# Redesigning a minibinder for an ester cyclase

Target, an ester cyclase from Nocardiaceae: MADFSLTSLLHPTSLPSDSPRPPNDTTEHHFERVIMPNNPETEAVVRGYLAAAAKGDLEGIWKFYSDDIVYEDTCVHQVYHGLQETKDFYVKTMGGLDVHWEVDDIIATDEGFGVGGFMAGRHIHDLPGMPASNKTFKVACASMATVRDGKIVRNRDFWSNADLLSQLGFLH

Starting binder, 81 residues: DELEEVEREIEELDRSLGDFYKDYFELDKRIDRIAEEGGPELAEELREEKEQLYRERFEEIVREYAPLLRRRRRERRRRRR

The two are predicted to dock like this:
Amino acid sequence: MADFSLTSLLHPTSLPSDSPRPPNDTTEHHFERVIMPNNPETEAVVRGYLAAAAKGDLEGIWKFYSDDIVYEDTCVHQVYHGLQETKDFYVKTMGGLDVHWEVDDIIATDEGFGVGGFMAGRHIHDLPGMPASNKTFKVACASMATVRDGKIVRNRDFWSNADLLSQLGFLH
Amino acid sequence: DELEEVEREIEELDRSLGDFYKDYFELDKRIDRIAEEGGPELAEELREEKEQLYRERFEEIVREYAPLLRRRRRERRRRRR
Repeated sequence: MADFSLTSLLHPTSLPSDSPRPPNDTTEHHFERVIMPNNPETEAVVRGYLAAAAKGDLEGIWKFYSDDIVYEDTCVHQVYHGLQETKDFYVKTMGGLDVHWEVDDIIATDEGFGVGGFMAGRHIHDLPGMPASNKTFKVACASMATVRDGKIVRNRDFWSNADLLSQLGFLH
Repeated sequence: DELEEVEREIEELDRSLGDFYKDYFELDKRIDRIAEEGGPELAEELREEKEQLYRERFEEIVREYAPLLRRRRRERRRRRR
């Protein structure tokens, strides 16, 4: 399985080579292939999912998860299997941070989506070992997901644990 | 080499923090069952002990991050030369 880095998700796709342009009757298809529009069905899934998250609508979020979802938090090397484990993780972590995405980029294909931008929020509830600091944060983040039948079947989050802890005042 | 070693140490701290969260939430579930099964005073006492213990463990894990991040930054500069 290929590893995605945060850098590769946040950088523009490379444009075509220096190949000469074809004769004048050539359509713009050559350049349009480099700049592909998002798959509209998948884009609707990711935008609906992120909108539910921004409203704190947990029931709305769960509707986007498959029953056998695999949710990976790569920063702390944890993987959650199945809907119930994923819900438990989300409530007990993201809920204490009141997070939302500030989205820079969405790439949506027939098979899934990638999101790049920032997770921003406020540390409003006690987290394990971390009394609520009421501090705001904004950390660079990416997410990669596989979608099947309108539901997320795998999600991988990429972010910096050290950056978050520093912004919340827990690093010395 | 030194950069690989410091990056390995940071990865171990990340794993420790992940395990810390997992253990915390599992213990929460066990304490909730004790309260439901008629032991609310015991459950409250266990919650207080858990919070104290896990606050101490969190501090231990986090205290190691800052110097490792400084070492990593220093070693990355050396490798670029």

The site on the target combines a largely nonpolar surface (Val76, Pro128, Gly129, Met130, Ala162, Leu165, Phe170 and Leu171) with polar residues such as His77, Gln78, Lys92, Thr93, Asn161 and the terminal His172. The binder meets it with two helices. All structures and effects on binding here are computed, not measured, and may be mistaken.

## Round 1

Q: On binder helix 2, Phe58 rests against target Gly129, Met130, Leu165 and Phe170, while Glu59 grazes target His172. Does F58L+E59A improve predicted binding, or is it a liability?

A: It's a predicted liability, so the starting design remains the running best. No reliable pose emerges. Leucine may cover less of the nonpolar patch than the ring, but the two mutations cannot be separated.

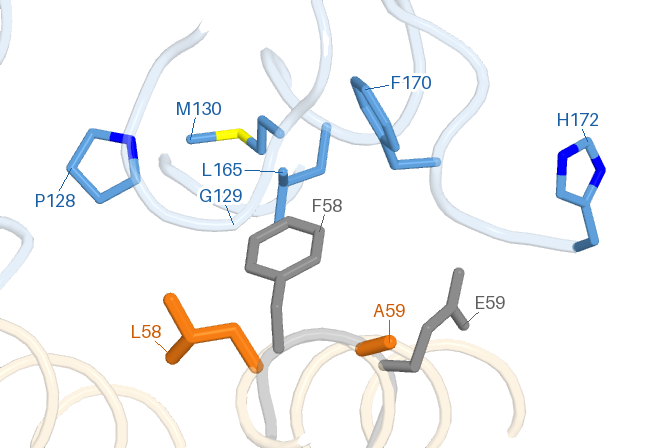
F58L+E59A near target Met130, Leu165, Phe170 and His172, with old side chains gray, new ones orange and target residues blue. Only one of the repeated predictions is pictured each time, with dashes for its possible hydrogen bonds; the description keeps to bonds found in a majority of the models.

## Round 2

Q: On binder helix 1, Asp14 brushes target Cys75, Val76, His77 and Asn161, and Tyr24 leans on target Pro128. What would you expect D14T+Y24M to do to binding strength, if anything?

A: Probably weaken it greatly, so the pair is dropped. The binder cannot be placed with confidence. Aromatic rings stack well on proline, so losing the tyrosine may contribute.

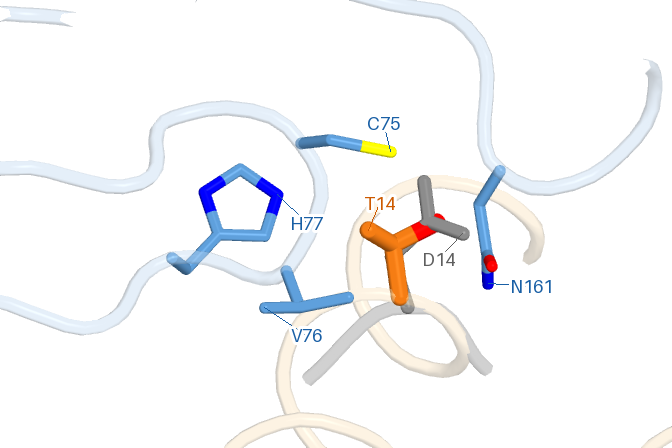
D14T laid onto the earlier pose, beside target Cys75, Val76, His77 and Asn161.

## Round 3

Q: Binder Asp14 still skims the surface around target Cys75, and binder Tyr24 still meets target Pro128. Is this binder improved by D14E+Y24I?

A: It appears not; predicted binding worsens sharply, and the starting design stays. There is no trustworthy pose to inspect. The longer acid, the missing ring or both could be responsible.

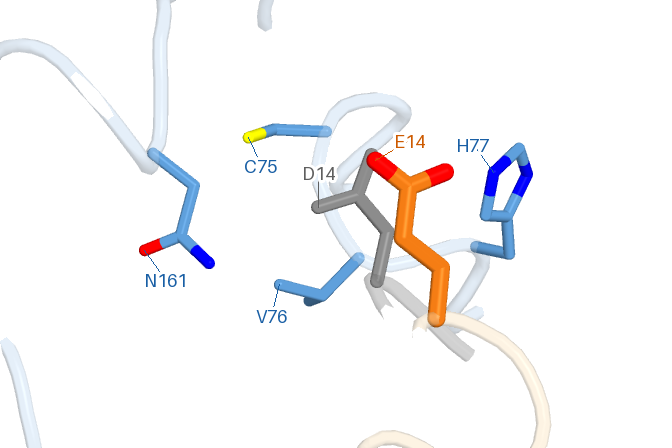
D14E overlaid on the earlier pose, with target Cys75, Val76, His77 and Asn161.

## Round 4

Q: Leu17, on binder helix 1, sits against target Asn161. L17F: keep or toss, binding-wise?

A: Keep; predicted binding improves, making this the running best. Phe17 retains target Asn161 and reaches Leu165, while binder Tyr21 gains contact with target Thr93. The larger ring plausibly fills space that leucine leaves open.

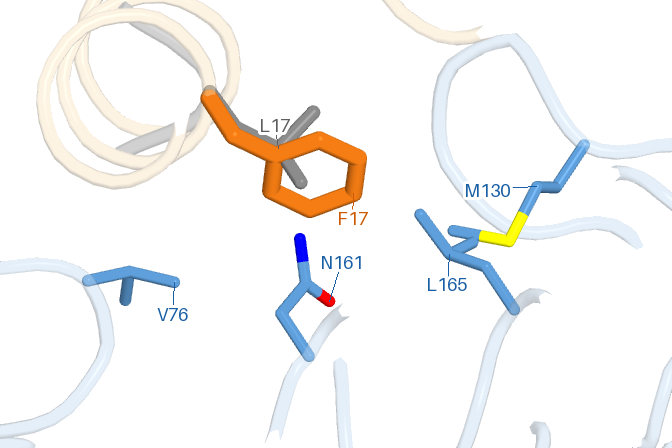
L17F among target Val76, Met130, Asn161 and Leu165.

## Round 5

Q: On binder helix 2, Phe58 covers the patch around target Met130 and Phe170, and Ala66 just reaches target His172. Does F58A+A66L improve modelled binding, or is it a liability?

A: It's predicted to be a serious liability and is discarded. No dependable pose is found. Cutting the ring back to a methyl group probably uncovers the patch, though leucine at 66 could also hurt.

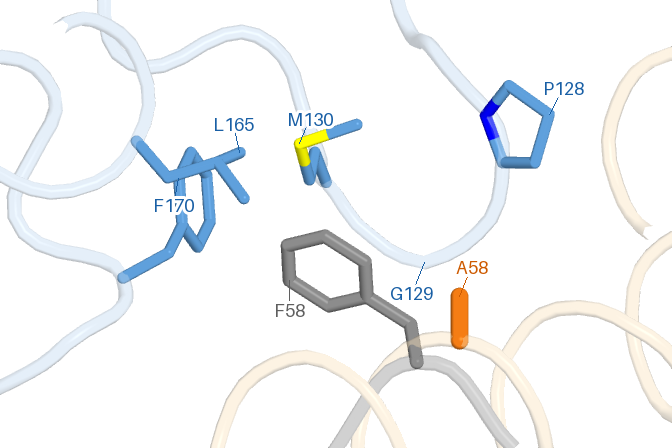
F58A facing target Pro128, Gly129, Met130, Leu165 and Phe170.

## Round 6

Q: On binder helix 1, Glu11 lies against target His77, and Asp19 now only grazes target Gln78. What would you expect E11D+D19E to do to binding?

A: Probably strengthen it, and both mutations join the running best. Asp11 stays against target His77 and adds a hydrogen bond to it, while Glu19 remains a marginal contact. The shorter acid may position its carboxylate better, but neither mutation is tested alone.

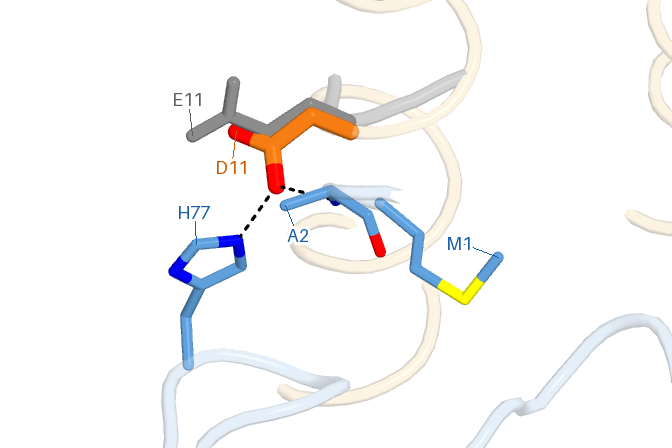
E11D with target His77, Met1 and Ala2.

## Round 7

Q: Leu69, on binder helix 2, touches target Ala162. Is this binder improved by L69F?

A: It appears not; predicted binding hardly changes, and Leu69 stays. Phe69 adds target Ser166 and Leu171, binder Arg70 hydrogen-bonds to the target His172 backbone, and binder Arg72 forms a salt bridge with target Asp163. However, binder Phe17 loses target Leu165 and binder Tyr21 loses target Met130, so gains and losses may cancel.

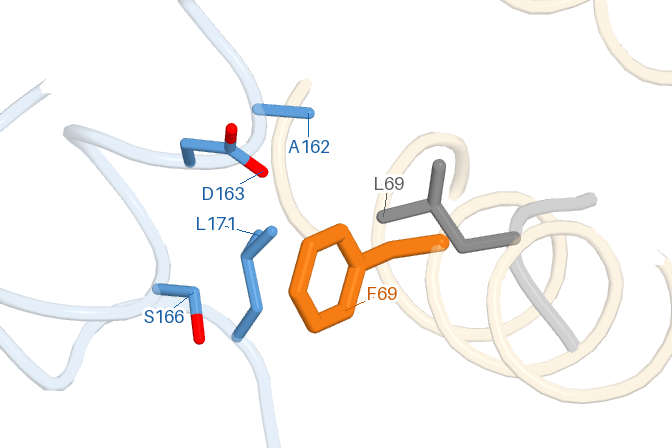
L69F beside target Ala162, Asp163, Ser166 and Leu171.

## Round 8

Q: Ala66, on binder helix 2, makes only glancing contact with target His172. A66D: keep or toss?

A: Keep; computed binding improves, and the running best takes Asp66. It nestles against target Leu171 and His172 and hydrogen-bonds to the latter's backbone. Binder Val62 trades target Leu171 for Phe170. A short hydrogen-bond acceptor seems suited to holding the end of the target chain.

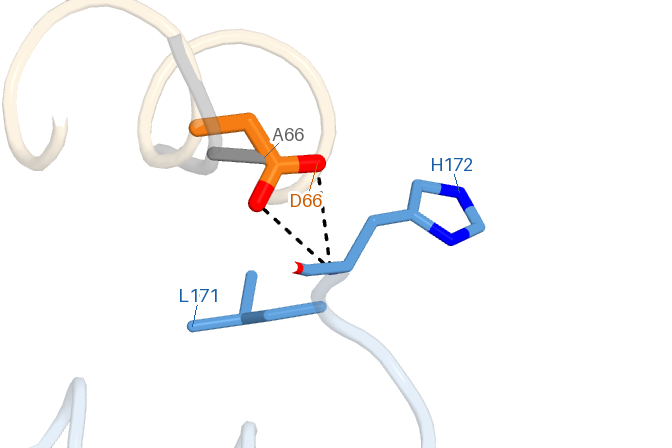
A66D next to target Leu171 and His172.

## Round 9

Q: Gly18, on binder helix 1, lightly touches target Val76 and Gln78, while binder Phe58 occupies the patch around target Met130. Does G18D+F58I help predicted binding, or is it a liability?

A: It's a major predicted liability and is not carried forward. The pose is uncertain. Aspartate may crowd a spot where glycine fits, and isoleucine may be a poor substitute for a broad ring.

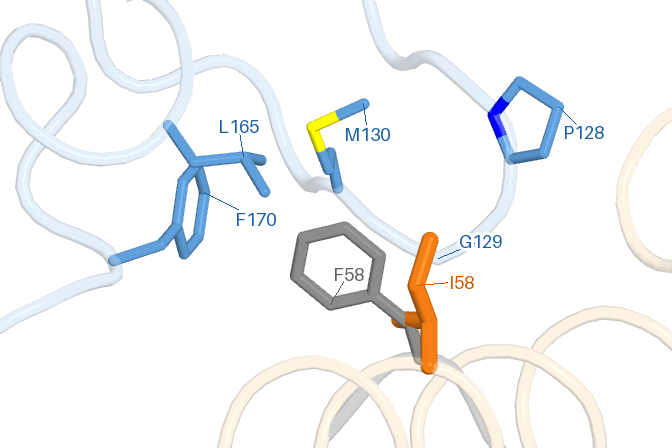
F58I laid onto the earlier pose, near target Gly129, Met130, Leu165 and Phe170.

## Round 10

Q: Binder Asp14 now rests against target Cys75. What would you expect D14E alone to do to binding strength?

A: Probably weaken it, so Asp14 stays. Glu14 reaches target Met144 and forms salt bridges with target Arg154 and Arg156, but the pose shifts. Binder Asp11, Phe17 and Phe20 lose their packing against target His77, Asn161 and Pro128, respectively. The new charge pairs seem to draw helix 1 out of a better fit.

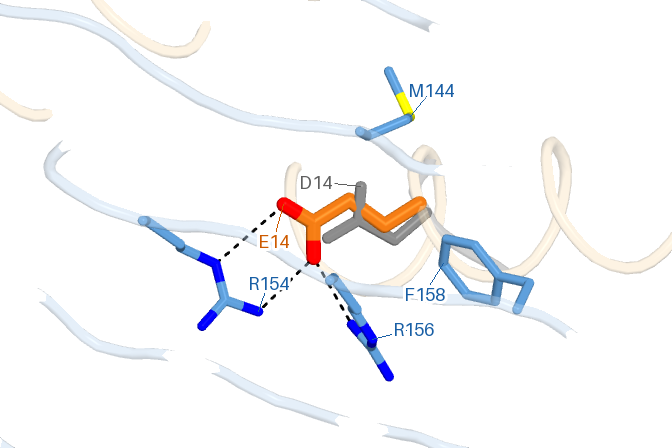
D14E with the old binder laid onto the new pose, near target Met144, Arg154, Arg156 and Phe158.

## Round 11

Q: Binder Asp66 contacts target Leu171 and His172, with a hydrogen bond to the His172 backbone. Is the binder improved by D66Y?

A: It appears not; modelled binding is far worse, and Asp66 is retained. No convincing pose results. Tyrosine probably cannot reproduce the short acid's hydrogen bond and may be too bulky here.

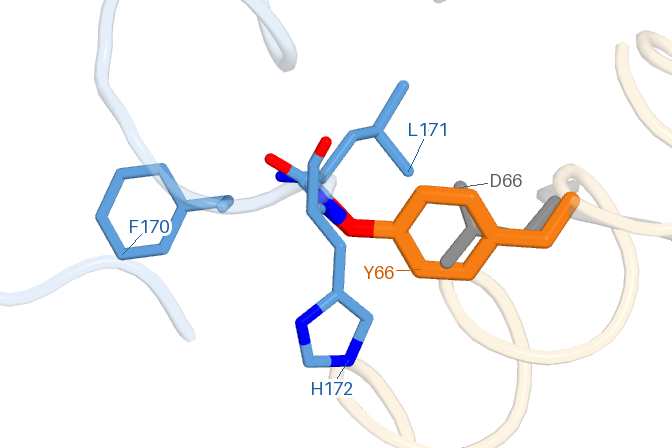
D66Y beside target Phe170, Leu171 and His172.

## Round 12

Q: Binder Leu69 still lies against target Ala162. L69H: keep or toss, binding-wise?

A: Either. Predicted binding is about the same, so the running best stands. His69 contacts target Leu171 instead. Binder Asp14 gains a hydrogen bond to target Asn161, and binder Arg73 one to the target His172 backbone. Binder Tyr65 switches its hydrogen bond from target Asn161 to the Ala162 backbone, and binder Asp66 loses packing against target His172. This looks like another even trade.

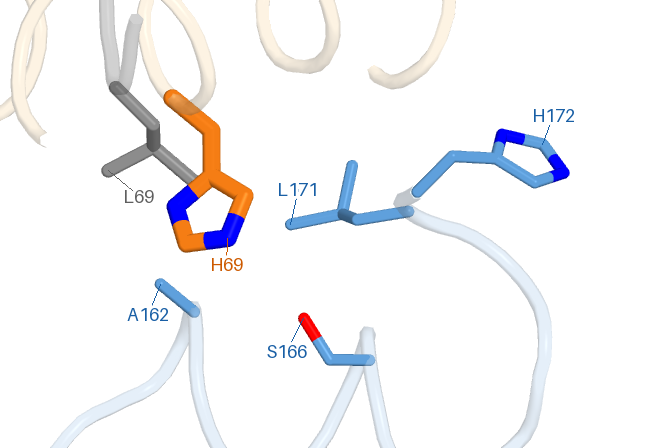
L69H near target Ala162, Ser166, Leu171 and His172.

## Round 13

Q: On binder helix 2, Phe58 spans target Gly129, Met130, Leu165 and Phe170. Binder Tyr65 hydrogen-bonds to target Asn161 and lies against Ala162, Leu165 and Leu171. Does F58I+Y65W improve computed binding, or is it a liability?

A: It's predicted to be a large liability and is set aside. The pose shifts, with Ile58 keeping only target Gly129 and Met130. Trp65 touches target Asn161, Leu165 and Leu171 but lacks tyrosine's hydrogen bond. Losses at either position could explain the decline.

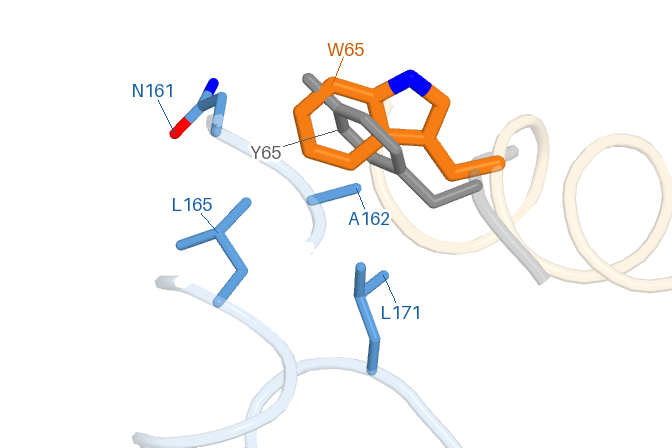
Y65W with the old binder laid onto the new pose, beside target Asn161, Ala162, Leu165 and Leu171.

## Round 14

Q: On binder helix 2, Tyr54 grazes target Gly129, and Val62 meets target Phe170. What, if anything, would you expect Y54A+V62A to do to binding?

A: Probably strengthen it, and both enter the running best. The alanines themselves scarcely reach the target. Binder Phe17 gains target Val76 and Met130, and binder Arg55 meets target Gly129, although binder Asp14 leaves target Cys75. Less bulk may let neighbouring residues settle closer, but neither mutation can be credited alone.

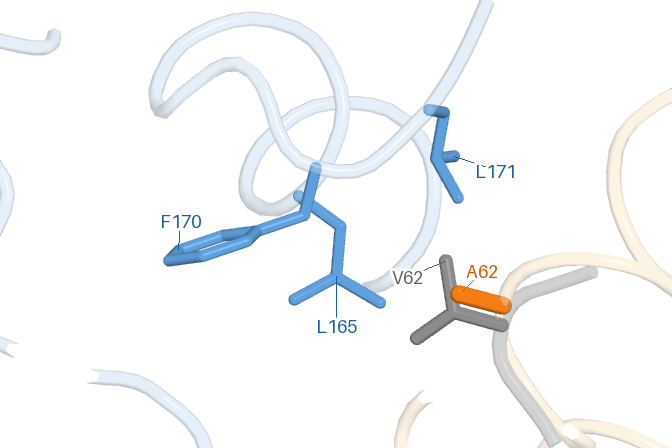
V62A facing target Leu165, Phe170 and Leu171.

## Round 15

Q: Binder Phe17 now contacts target Val76, Met130, Asn161 and Leu165. Is this binder improved by F17L?

A: It appears not; predicted binding worsens, so Phe17 stays. Leu17 only brushes target Asn161 and Leu165. Binder Tyr21 loses target Thr93, and binder Tyr65 loses target Leu165. A new salt bridge from binder Asp28 to target Lys92 apparently cannot make up for the ring's packing.

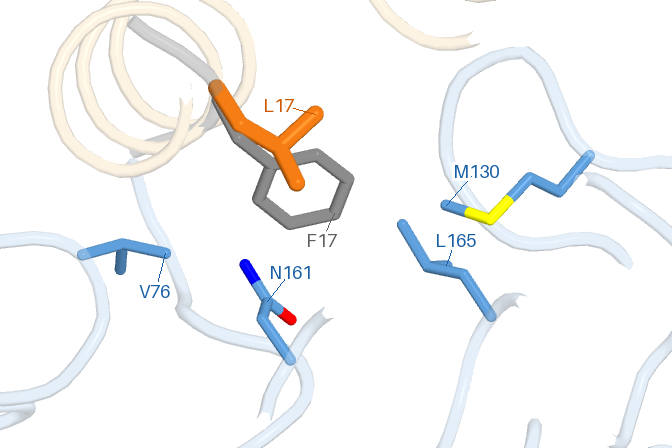
F17L among target Val76, Met130, Asn161 and Leu165.

## The overall best

The best design comes from round 14, carries E11D+L17F+D19E+Y54A+V62A+A66D, and is predicted to bind far better than the start.

Its sequence: DELEEVEREIDELDRSFGEFYKDYFELDKRIDRIAEEGGPELAEELREEKEQLARERFEEIAREYDPLLRRRRRERRRRRR

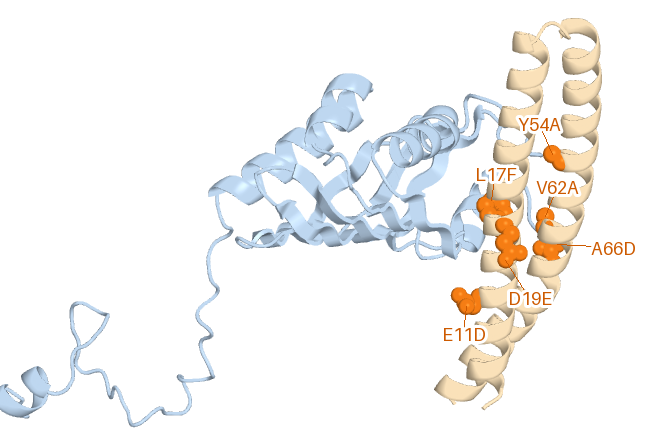
The final complex, with the target pale blue, the binder pale orange and side chains that differ from the start as orange spheres.

## What this target wants

The predictions favor aromatic rings over the surface around target Met130 and Leu165. Binder Phe17 has the clearest support, since adding it helps and reverting it hurts. Binder Phe58 and Tyr65 share that surface, while binder Phe20, Tyr21, Tyr24 and Phe25 gather around target Pro128. Every replacement at 24, 58 or 65 fares worse, though always alongside another mutation.

At the polar edges, the predictions favor short acids: binder Asp66 for the target His172 backbone and, less certainly, binder Asp11 for target His77. Alanines at binder positions 54 and 62 are favored as a pair, and position 69 accepts leucine, phenylalanine or histidine about equally.

The predictions argue against shrinking the central rings, putting a bulky side chain at binder position 66, or lengthening binder Asp14 to gain salt bridges at the expense of existing packing.